# Reading a minibinder interface on a CAP domain protein

The starting design is a 94-residue minibinder that meets its target, a CAP domain-containing protein from Clostridium perfringens, with two helices and a loop. Structures and changes in binding all come from a model's calculations, with nothing measured at the bench.

Target: PSQKEEQKEEVKPVEPAKPVEKPQEPKPVEKPQRTWEYQEGMTNQLWSEFNAYRQSKGLNALKWSGKYAGWTKTHCAEMAKKEDAFHGDYPEGGDVTGYNGSSMNANKILNQFKNSPQHNKNILDNELTEGACAVYKDSNGVYYFVIGFDY

Starting design: QERTKEQEEIMKENMEKFYKKVHRLVEKLREELKQGKITLEEAEKKFIKRRFFMFYNSFGPGDGFGSNNIPLTEEDKKEILRIRDHFLEKLKEQ

A model of the two together, with the target as the first chain:
Amino acid sequence: PSQKEEQKEEVKPVEPAKPVEKPQEPKPVEKPQRTWEYQEGMTNQLWSEFNAYRQSKGLNALKWSGKYAGWTKTHCAEMAKKEDAFHGDYPEGGDVTGYNGSSMNANKILNQFKNSPQHNKNILDNELTEGACAVYKDSNGVYYFVIGFDY
Amino acid sequence: QERTKEQEEIMKENMEKFYKKVHRLVEKLREELKQGKITLEEAEKKFIKRRFFMFYNSFGPGDGFGSNNIPLTEEDKKEILRIRDHFLEKLKEQ
Repeated sequence: PSQKEEQKEEVKPVEPAKPVEKPQEPKPVEKPQRTWEYQEGMTNQLWSEFNAYRQSKGLNALKWSGKYAGWTKTHCAEMAKKEDAFHGDYPEGGDVTGYNGSSMNANKILNQFKNSPQHNKNILDNELTEGACAVYKDSNGVYYFVIGFDY
Repeated sequence: QERTKEQEEIMKENMEKFYKKVHRLVEKLREELKQGKITLEEAEKKFIKRRFFMFYNSFGPGDGFGSNNIPLTEEDKKEILRIRDHFLEKLKEQ
């Protein structure tokens, strides 16, 4: 592709000092790479609201599990990387997963699961004892979320 | 519906993982039976419920929101039921 700067350089010496000094280093020539960032606050709120929901149905709160915290965080990052939602691979437990391009908060995430009959059934399973969750948000504003749990 | 070679490989892997998870579940329930912690009736109810949960977790976007669904063929459905029946029998063995 022809460069507009080439036309300017064709007429002018290569050396003319440009009065507009870039106040910062040259920008990368590459397209900005998409990123995804762990949402610690929303994760903590989601866990709190998830357990409050279970208790409102007469069920136990799940204990936060260090193993599931690591597993769900890693898996949620992978979902964000792939821009998709899919189940993680846990030795004995499972998860509910999703993503949403709309503005989200913990309550909206939980409502997305509650309004899906099978997700709702799974998060209200009365034999669950422990788990964790994770939320990521990518640079395009899409949220990815996982609630993982075990018996 | 025709599957790509990649989808066939993914489904084969998912089926193997499902088999291993159901096998592990039965081993755990049999140990609880041996210890007297549950009755056979309780073990069967737990098996059916937890296998159903494992089915959803094992076959990709059972979450209802994923985009990487691989539709189950009739052969896949038969194999899933065979695994259920096989391990239900193993749960009941002496």

On binder helix 1, Lys17 and Lys21 pair with target Asp89, and Lys28 with Glu92. On helix 2, Lys49 and Arg50 pair with target Asp125 and Glu127, Phe53 lies against Phe149 and Tyr151, and Asn57 hydrogen-bonds around His87. The loop reaches target Asp84 and Thr97.

Below, residues numbered up to 68 are the binder's, and those from 82 upward are the target's. Each variant is built from and compared with the reference, the best design so far.

## Helix 2 and its flanks

Phe53 touches target Gly94, Asn122, Phe149 and Tyr151, while Asn68 hydrogen-bonds to Asp84. What follows from Phe53 to Met with Asn68 to Tyr?

Prediction: The variant is more likely to bind, by the model, and becomes the reference. Met53 rests against Asn122 and Phe149; Tyr68 hydrogen-bonds to Lys82 and touches Phe86. Methionine's flexibility or tyrosine's broader surface could explain the gain.

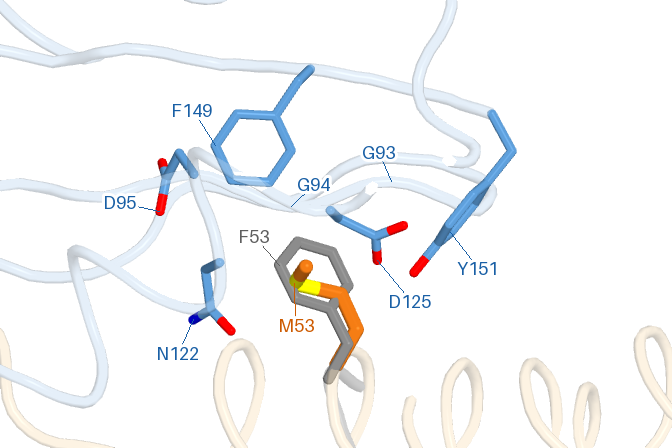
Phe53 to Met near target Asn122, Phe149 and Tyr151, with the old side chain gray, the new one orange and target residues blue. These views use one predicted model apiece and draw its polar contacts as dashes; a bond that most other predictions lack is treated as absent in the text.

Asn57 hydrogen-bonds to the backbone of target Gly88 and Asp95, and Phe65's backbone bonds to Asp84. How does Asn57 to Asp with Phe65 to Met fare?

Prediction: The model finds binding less likely, so the reference stays. Met65 keeps the backbone bond, but Asp57 loses Gly88 and brings negative charge close to Asp95, a plausible source of repulsion.

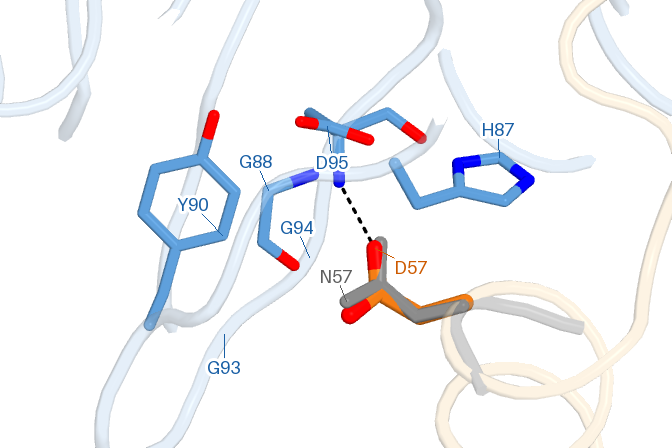
Asn57 to Asp among target His87, Gly88 and Asp95.

Lys49 forms a salt bridge with target Asp125 and a hydrogen bond with Asn126; Phe52 leans on Gln118. What about Lys49 to His with Phe52 to Gly?

Prediction: Binding becomes more likely in the model, and both edits are kept. His49 hydrogen-bonds to Asp125 and Glu127 and touches Tyr151. Its ring may fit this acidic edge well enough to offset Gly52's lack of lasting contact.

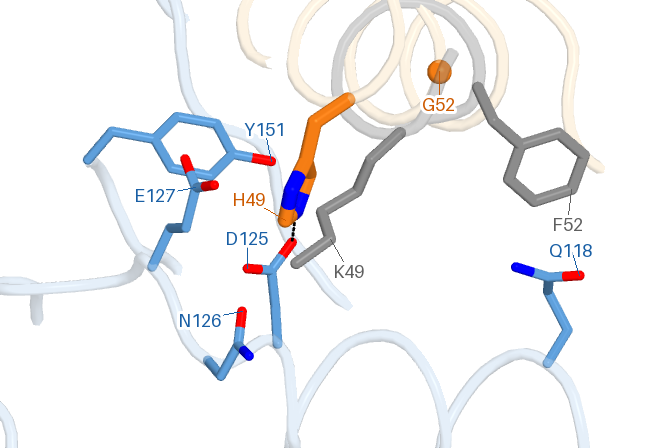
Lys49 to His and Phe52 to Gly, with target Gln118, Asp125 and Glu127.

Lys21 pairs with target Asp89, Arg50 pairs with Glu127, and Met53 covers the patch around Phe149. What happens with Lys21 to Asn, Arg50 to Glu and Met53 to Ser?

Prediction: This variant is far less likely to bind, and the model cannot place it reliably. It is dropped. Losing salt bridges, facing Glu127 with an acid and shrinking a hydrophobic side chain could all contribute.

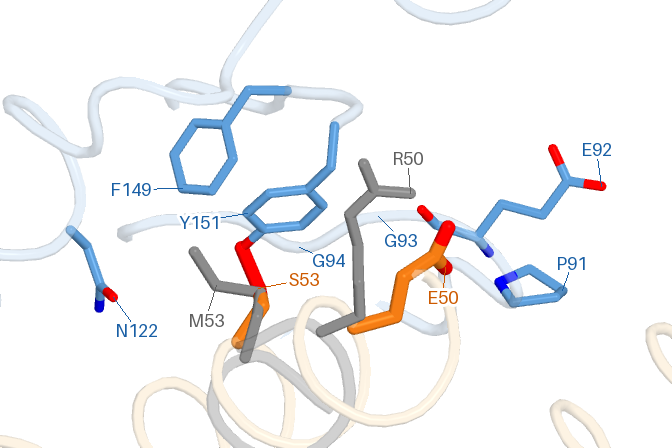
Met53 to Ser and Arg50 to Glu near target Phe149 and Tyr151.

## The loop and the charged edges

Lys17 and Lys21 both pair with target Asp89, while Tyr68 contacts Lys82 and Phe86. What comes of Lys17 to Val, Lys21 to Ala and Tyr68 to Arg?

Prediction: The modelled chance of binding falls steeply, and the reference stands. Val17 and Ala21 make no lasting contact. New salt bridges, Arg68 with Asp84 and Arg24 with Asp89, apparently cannot make up for the lysines and lost loop backbone bonds.

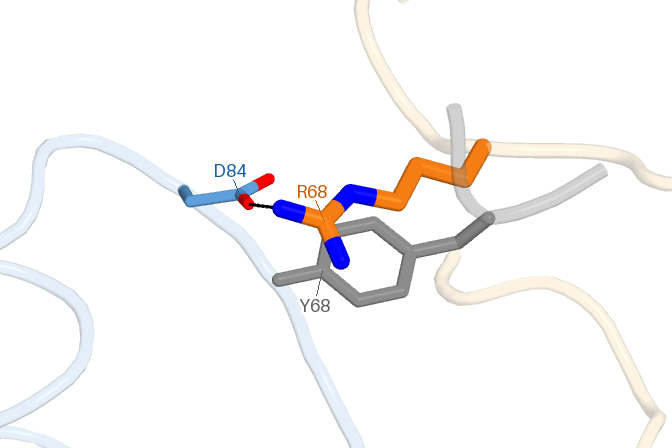
Tyr68 to Arg beside target Asp84.

Tyr56 lies against target His87, Gln118 and Asn122, and Asp63 grazes the area around Thr97. How does the model treat Tyr56 to Glu with Asp63 to His?

Prediction: It rates the variant less likely to bind, so neither edit stays. Glu56 retains only Gln118, and His63 brushes Ala85, Phe86 and His87. Gly60 loses its backbone bond to His87, suggesting a less well seated loop.

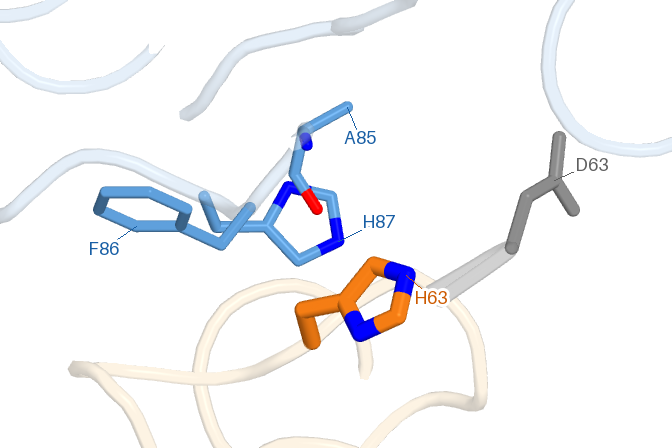
Asp63 to His near target Ala85, Phe86 and His87.

His49 hydrogen-bonds to target Asp125 and Glu127; Arg50 pairs with Glu127 and touches Tyr151. What is the effect of His49 to Val with Arg50 to Leu?

Prediction: Binding is much less likely, by the model, and the edits are discarded. Leu50 still touches Tyr151, but Val49 only skims Glu127, and helix 1 loses its salt bridges to Asp89. Hydrocarbon side chains probably leave the acidic edge without polar partners.

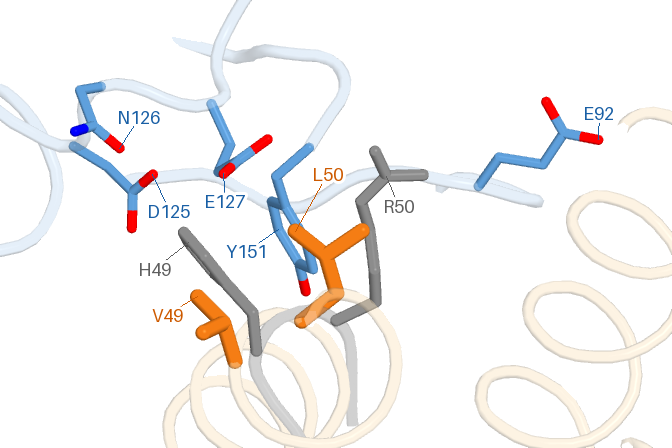
His49 to Val and Arg50 to Leu, with target Asp125, Glu127 and Tyr151.

Arg50 pairs with target Glu127, Met53 covers the Phe149 patch, and Asn57 bonds to Gly88 and Asp95. What do Arg50 to Tyr, Met53 to Trp and Asn57 to Tyr bring?

Prediction: The variant is far less likely to bind, with no dependable arrangement in the model, and is set aside. The bulky rings may crowd this face of the helix while removing its polar pairings.

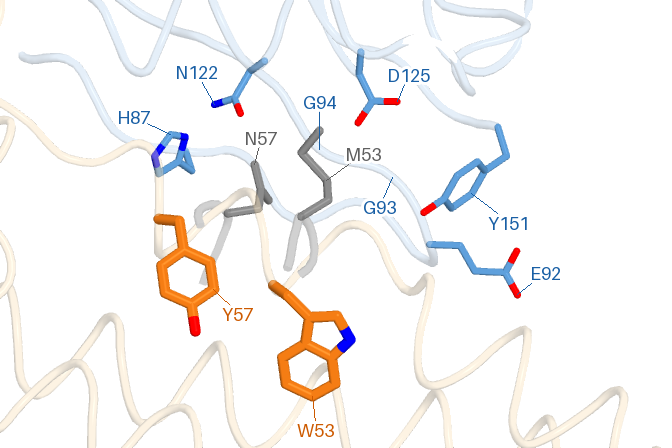
Met53 to Trp and Asn57 to Tyr near target His87, Gly94 and Tyr151.

In the loop, Gly62 grazes target Ala85, His87 and Thr97, Gly66 grazes Asp84, and Ser67 has no lasting partner. What follows from Gly62 to Val, Gly66 to Ser and Ser67 to Lys?

Prediction: The model makes this variant more likely to bind, and it becomes the reference. Val62 nestles against Ala85, Phe86 and His87; Ser66 hydrogen-bonds to Asp84 and the Ala85 backbone; Lys67's backbone bonds to Asp84. Replacing glycines may both fill space and stiffen the loop. Lys17's salt bridge is lost.

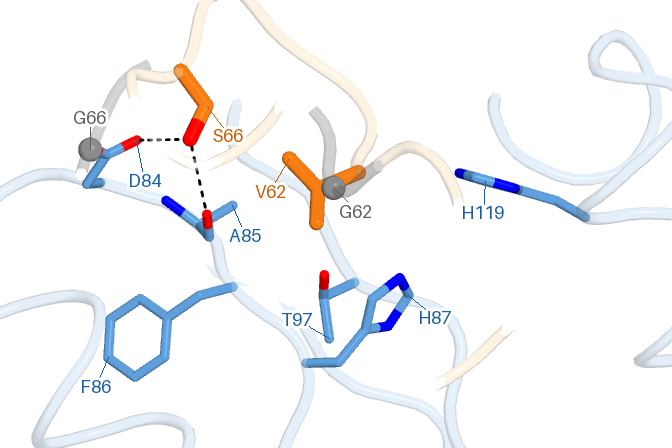
Gly62 to Val and Gly66 to Ser along target Asp84 to His87.

## The middle of helix 2 and nearby contacts

Arg24 brushes target Pro91, Lys28 pairs with Glu92, and Met53 spans Gly94, Asn122, Asp125, Phe149 and Tyr151. How do Arg24 to Gln, Lys28 to Arg and Met53 to Gln fare?

Prediction: Modelled binding is less likely, leaving the reference unchanged. Gln24 has no lasting partner, and Arg28 preserves the salt bridge. Gln53 hydrogen-bonds to Asn122 and touches Tyr151 but loses Phe149, suggesting that a polar tip suits this patch poorly.

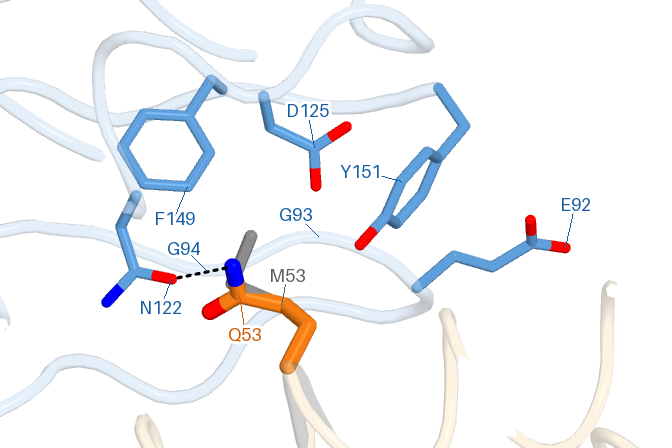
Met53 to Gln near target Asn122, Phe149 and Tyr151.

Tyr56 now leans on target Gln118. Asp63 hydrogen-bonds to Gln112 and makes backbone bonds with Thr97 and Tyr99. What about Tyr56 to Asp with Asp63 to Ala?

Prediction: The pair is more likely to bind, by the model, and is carried forward. Asp56 hydrogen-bonds to Gln118 and Asn122 and forms a salt bridge with Lys121, while Ala63 keeps the backbone bonds. Aspartate's shorter reach may suit this site better than the earlier glutamate's, though the accompanying edits differ.

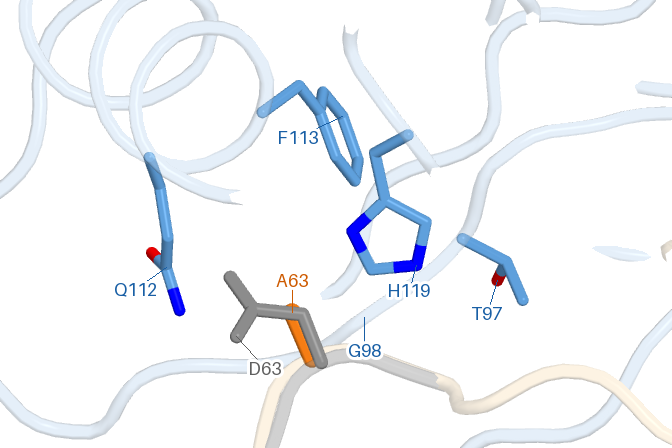
Asp63 to Ala near target Thr97 and Gln112.

Lys21 pairs with target Asp89, Arg50 pairs with Glu127, and Lys67 skims Asp84. What happens with Lys21 to Glu, Arg50 to Glu and Lys67 to Glu?

Prediction: The model sees binding as far less likely and finds no reliable placement, so the reference holds. Each edit puts an acid near a target acid, making repulsion a likely cause.

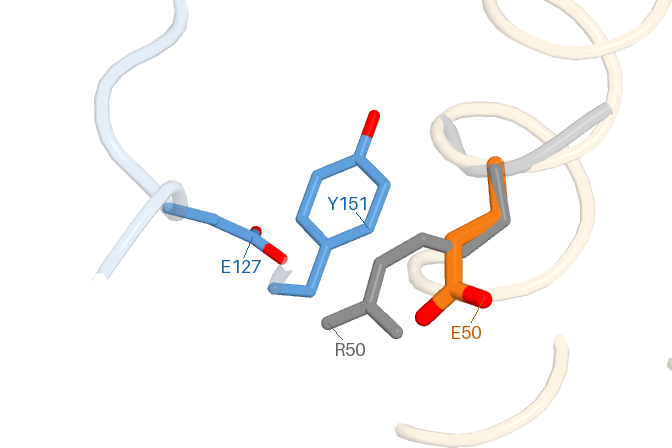
Arg50 to Glu beside target Glu127 and Tyr151.

Met53 covers the target's Phe149 patch, and Ser66 hydrogen-bonds to Asp84 and Ala85. What comes of Met53 to Val with Ser66 to Val?

Prediction: The computed likelihood of binding drops sharply, and neither edit is kept. Val53 only grazes Asp125 and Tyr151, and Val66 makes no lasting contact. Valine seems too short for the first site and lacks the hydroxyl used at the second.

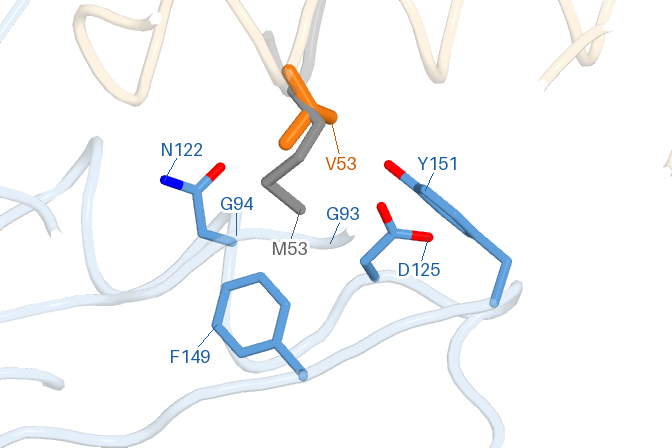
Met53 to Val near target Asp125, Phe149 and Tyr151.

Arg50 contacts target Glu127 and Tyr151, while Phe65's backbone bonds to Tyr99. What is the effect of Arg50 to Ser with Phe65 to Tyr?

Prediction: Much less likely to bind, this variant has no trustworthy position in the model and is dropped. Serine lacks arginine's reach and charge. That fits the other losses at position 50, although Tyr65 may contribute.

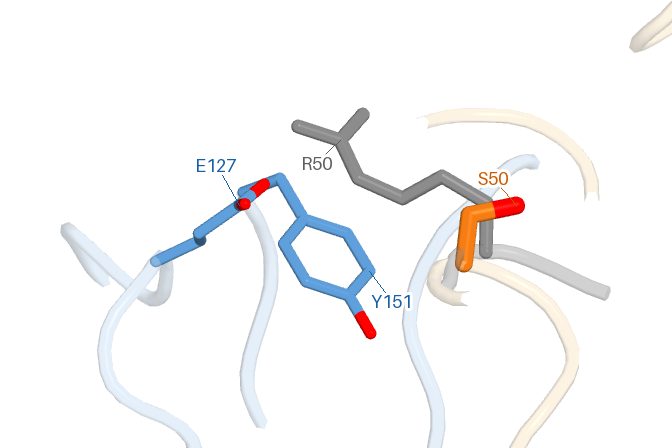
Arg50 to Ser beside target Glu127 and Tyr151.

## Helix 1 and the His87 region

Lys21 pairs with target Asp89 and bonds to the Tyr90 backbone; Asn57 hydrogen-bonds to His87, Gly88 and Asp95. How does Lys21 to Leu with Asn57 to Tyr fare?

Prediction: By the model, binding is far less likely, so the reference remains. The binder shifts, with Leu21 merely brushing Tyr90 and Tyr57 lying against Gly94 and Phe149. The lost polar contacts probably helped position it.

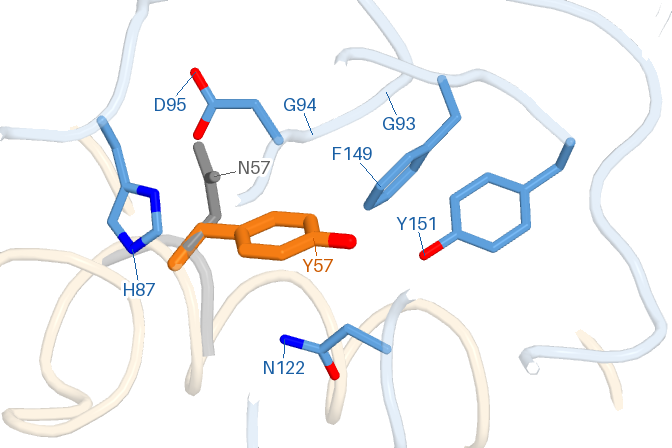
Asn57 to Tyr near target His87, Gly94 and Phe149.

His49 bonds to target Asp125 and Glu127, and Asn57 bonds around His87. What follows from His49 to Lys with Asn57 to Phe?

Prediction: The variant is much less likely to bind in the model and is not kept. It sits differently, with Lys49 touching Glu127 and Phe57 lacking a lasting partner. Since the starting design accommodated Lys49, the bulky Phe57 is the likelier cause.

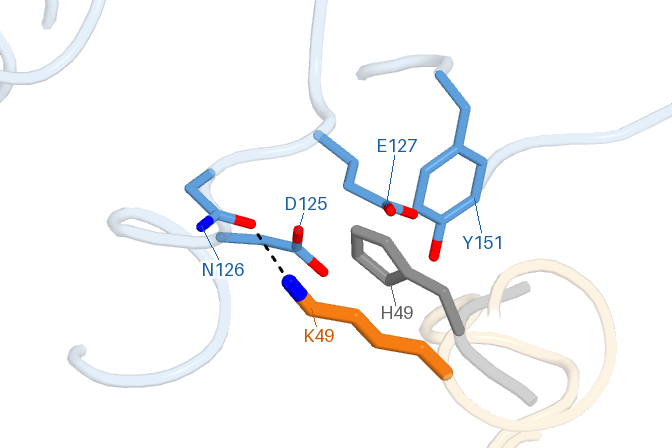
His49 to Lys near target Asp125 and Glu127.

Lys21 holds target Asp89 and Tyr90, while Arg24 only grazes Pro91. What about Lys21 to Leu with Arg24 to Ile?

Prediction: Binding becomes far less likely, and the model cannot settle on a placement. The reference stays. Helix 1 loses positive charge facing an acidic target loop, which plausibly explains the fall.

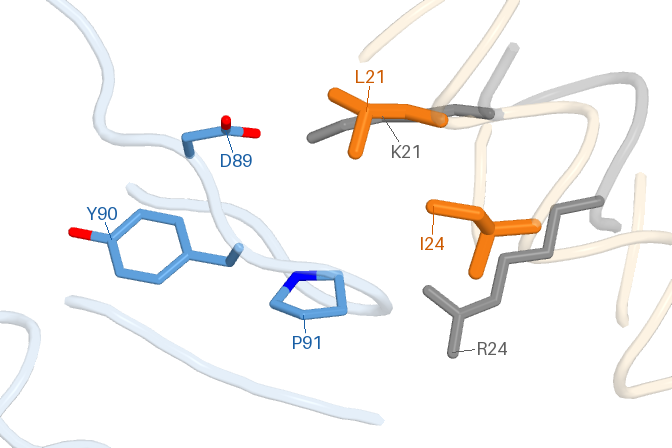
Lys21 to Leu and Arg24 to Ile near target Asp89, Tyr90 and Pro91.

Lys28 pairs with target Glu92, Asn57 bonds around His87, and Val62 touches Ala85, Phe86, His87 and Thr97. What do Lys28 to Asn, Asn57 to Thr and Val62 to His bring?

Prediction: The model judges the variant less likely to bind, and it is dropped. Asn28 trades the salt bridge for a hydrogen bond, Thr57 touches only Gly94, and His62 loses Thr97. Any of these losses could matter.

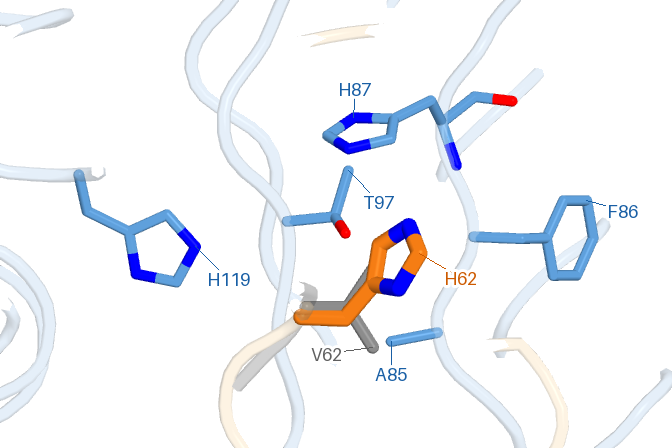
Val62 to His near target Ala85, Phe86, His87 and Thr97.

## What this target wants from a binder

The best design carries His49, Gly52, Met53, Asp56, Val62, Ala63, Ser66, Lys67 and Tyr68. The model places it confidently and rates it far more likely to bind than the start.

Final design: QERTKEQEEIMKENMEKFYKKVHRLVEKLREELKQGKITLEEAEKKFIHRRGMMFDNSFGPVAGFSKYNIPLTEEDKKEILRIRDHFLEKLKEQ

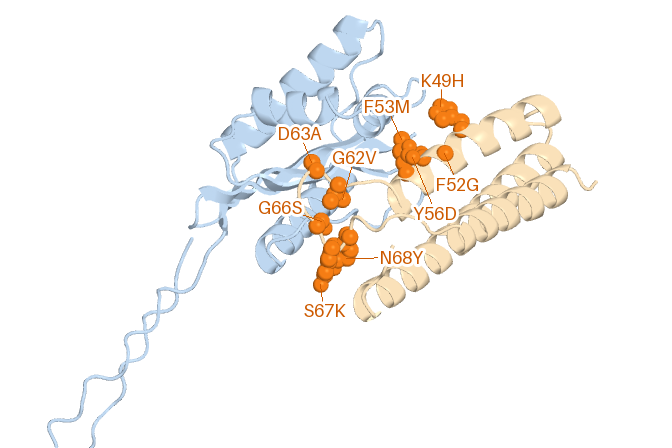
The whole final complex, with the target pale blue, the binder pale orange and side chains that differ from the start as orange spheres.

Because edits always came in groups, individual roles remain inferences. The predictions favor positive side chains facing the target's acids: Lys21 at Asp89, Lys28 at Glu92 and Arg50 at Glu127, with His49 hydrogen-bonding alongside.

Along helix 2, they favor a long, flexible hydrophobic Met53 over Phe149 and Tyr151, a short acidic Asp56 beside Lys121, and a neutral amide, Asn57, bonding to His87 and nearby backbone. In the loop, they favor compact Val62 and Ala63, backbone bonds to Thr97 and Tyr99, Ser66's hydroxyl at Asp84, and Tyr68's ring against Phe86.

The predictions argue against removing or reversing the charge at 21 or 50, putting short or polar side chains at 53, and replacing Asn57, especially with an aromatic ring.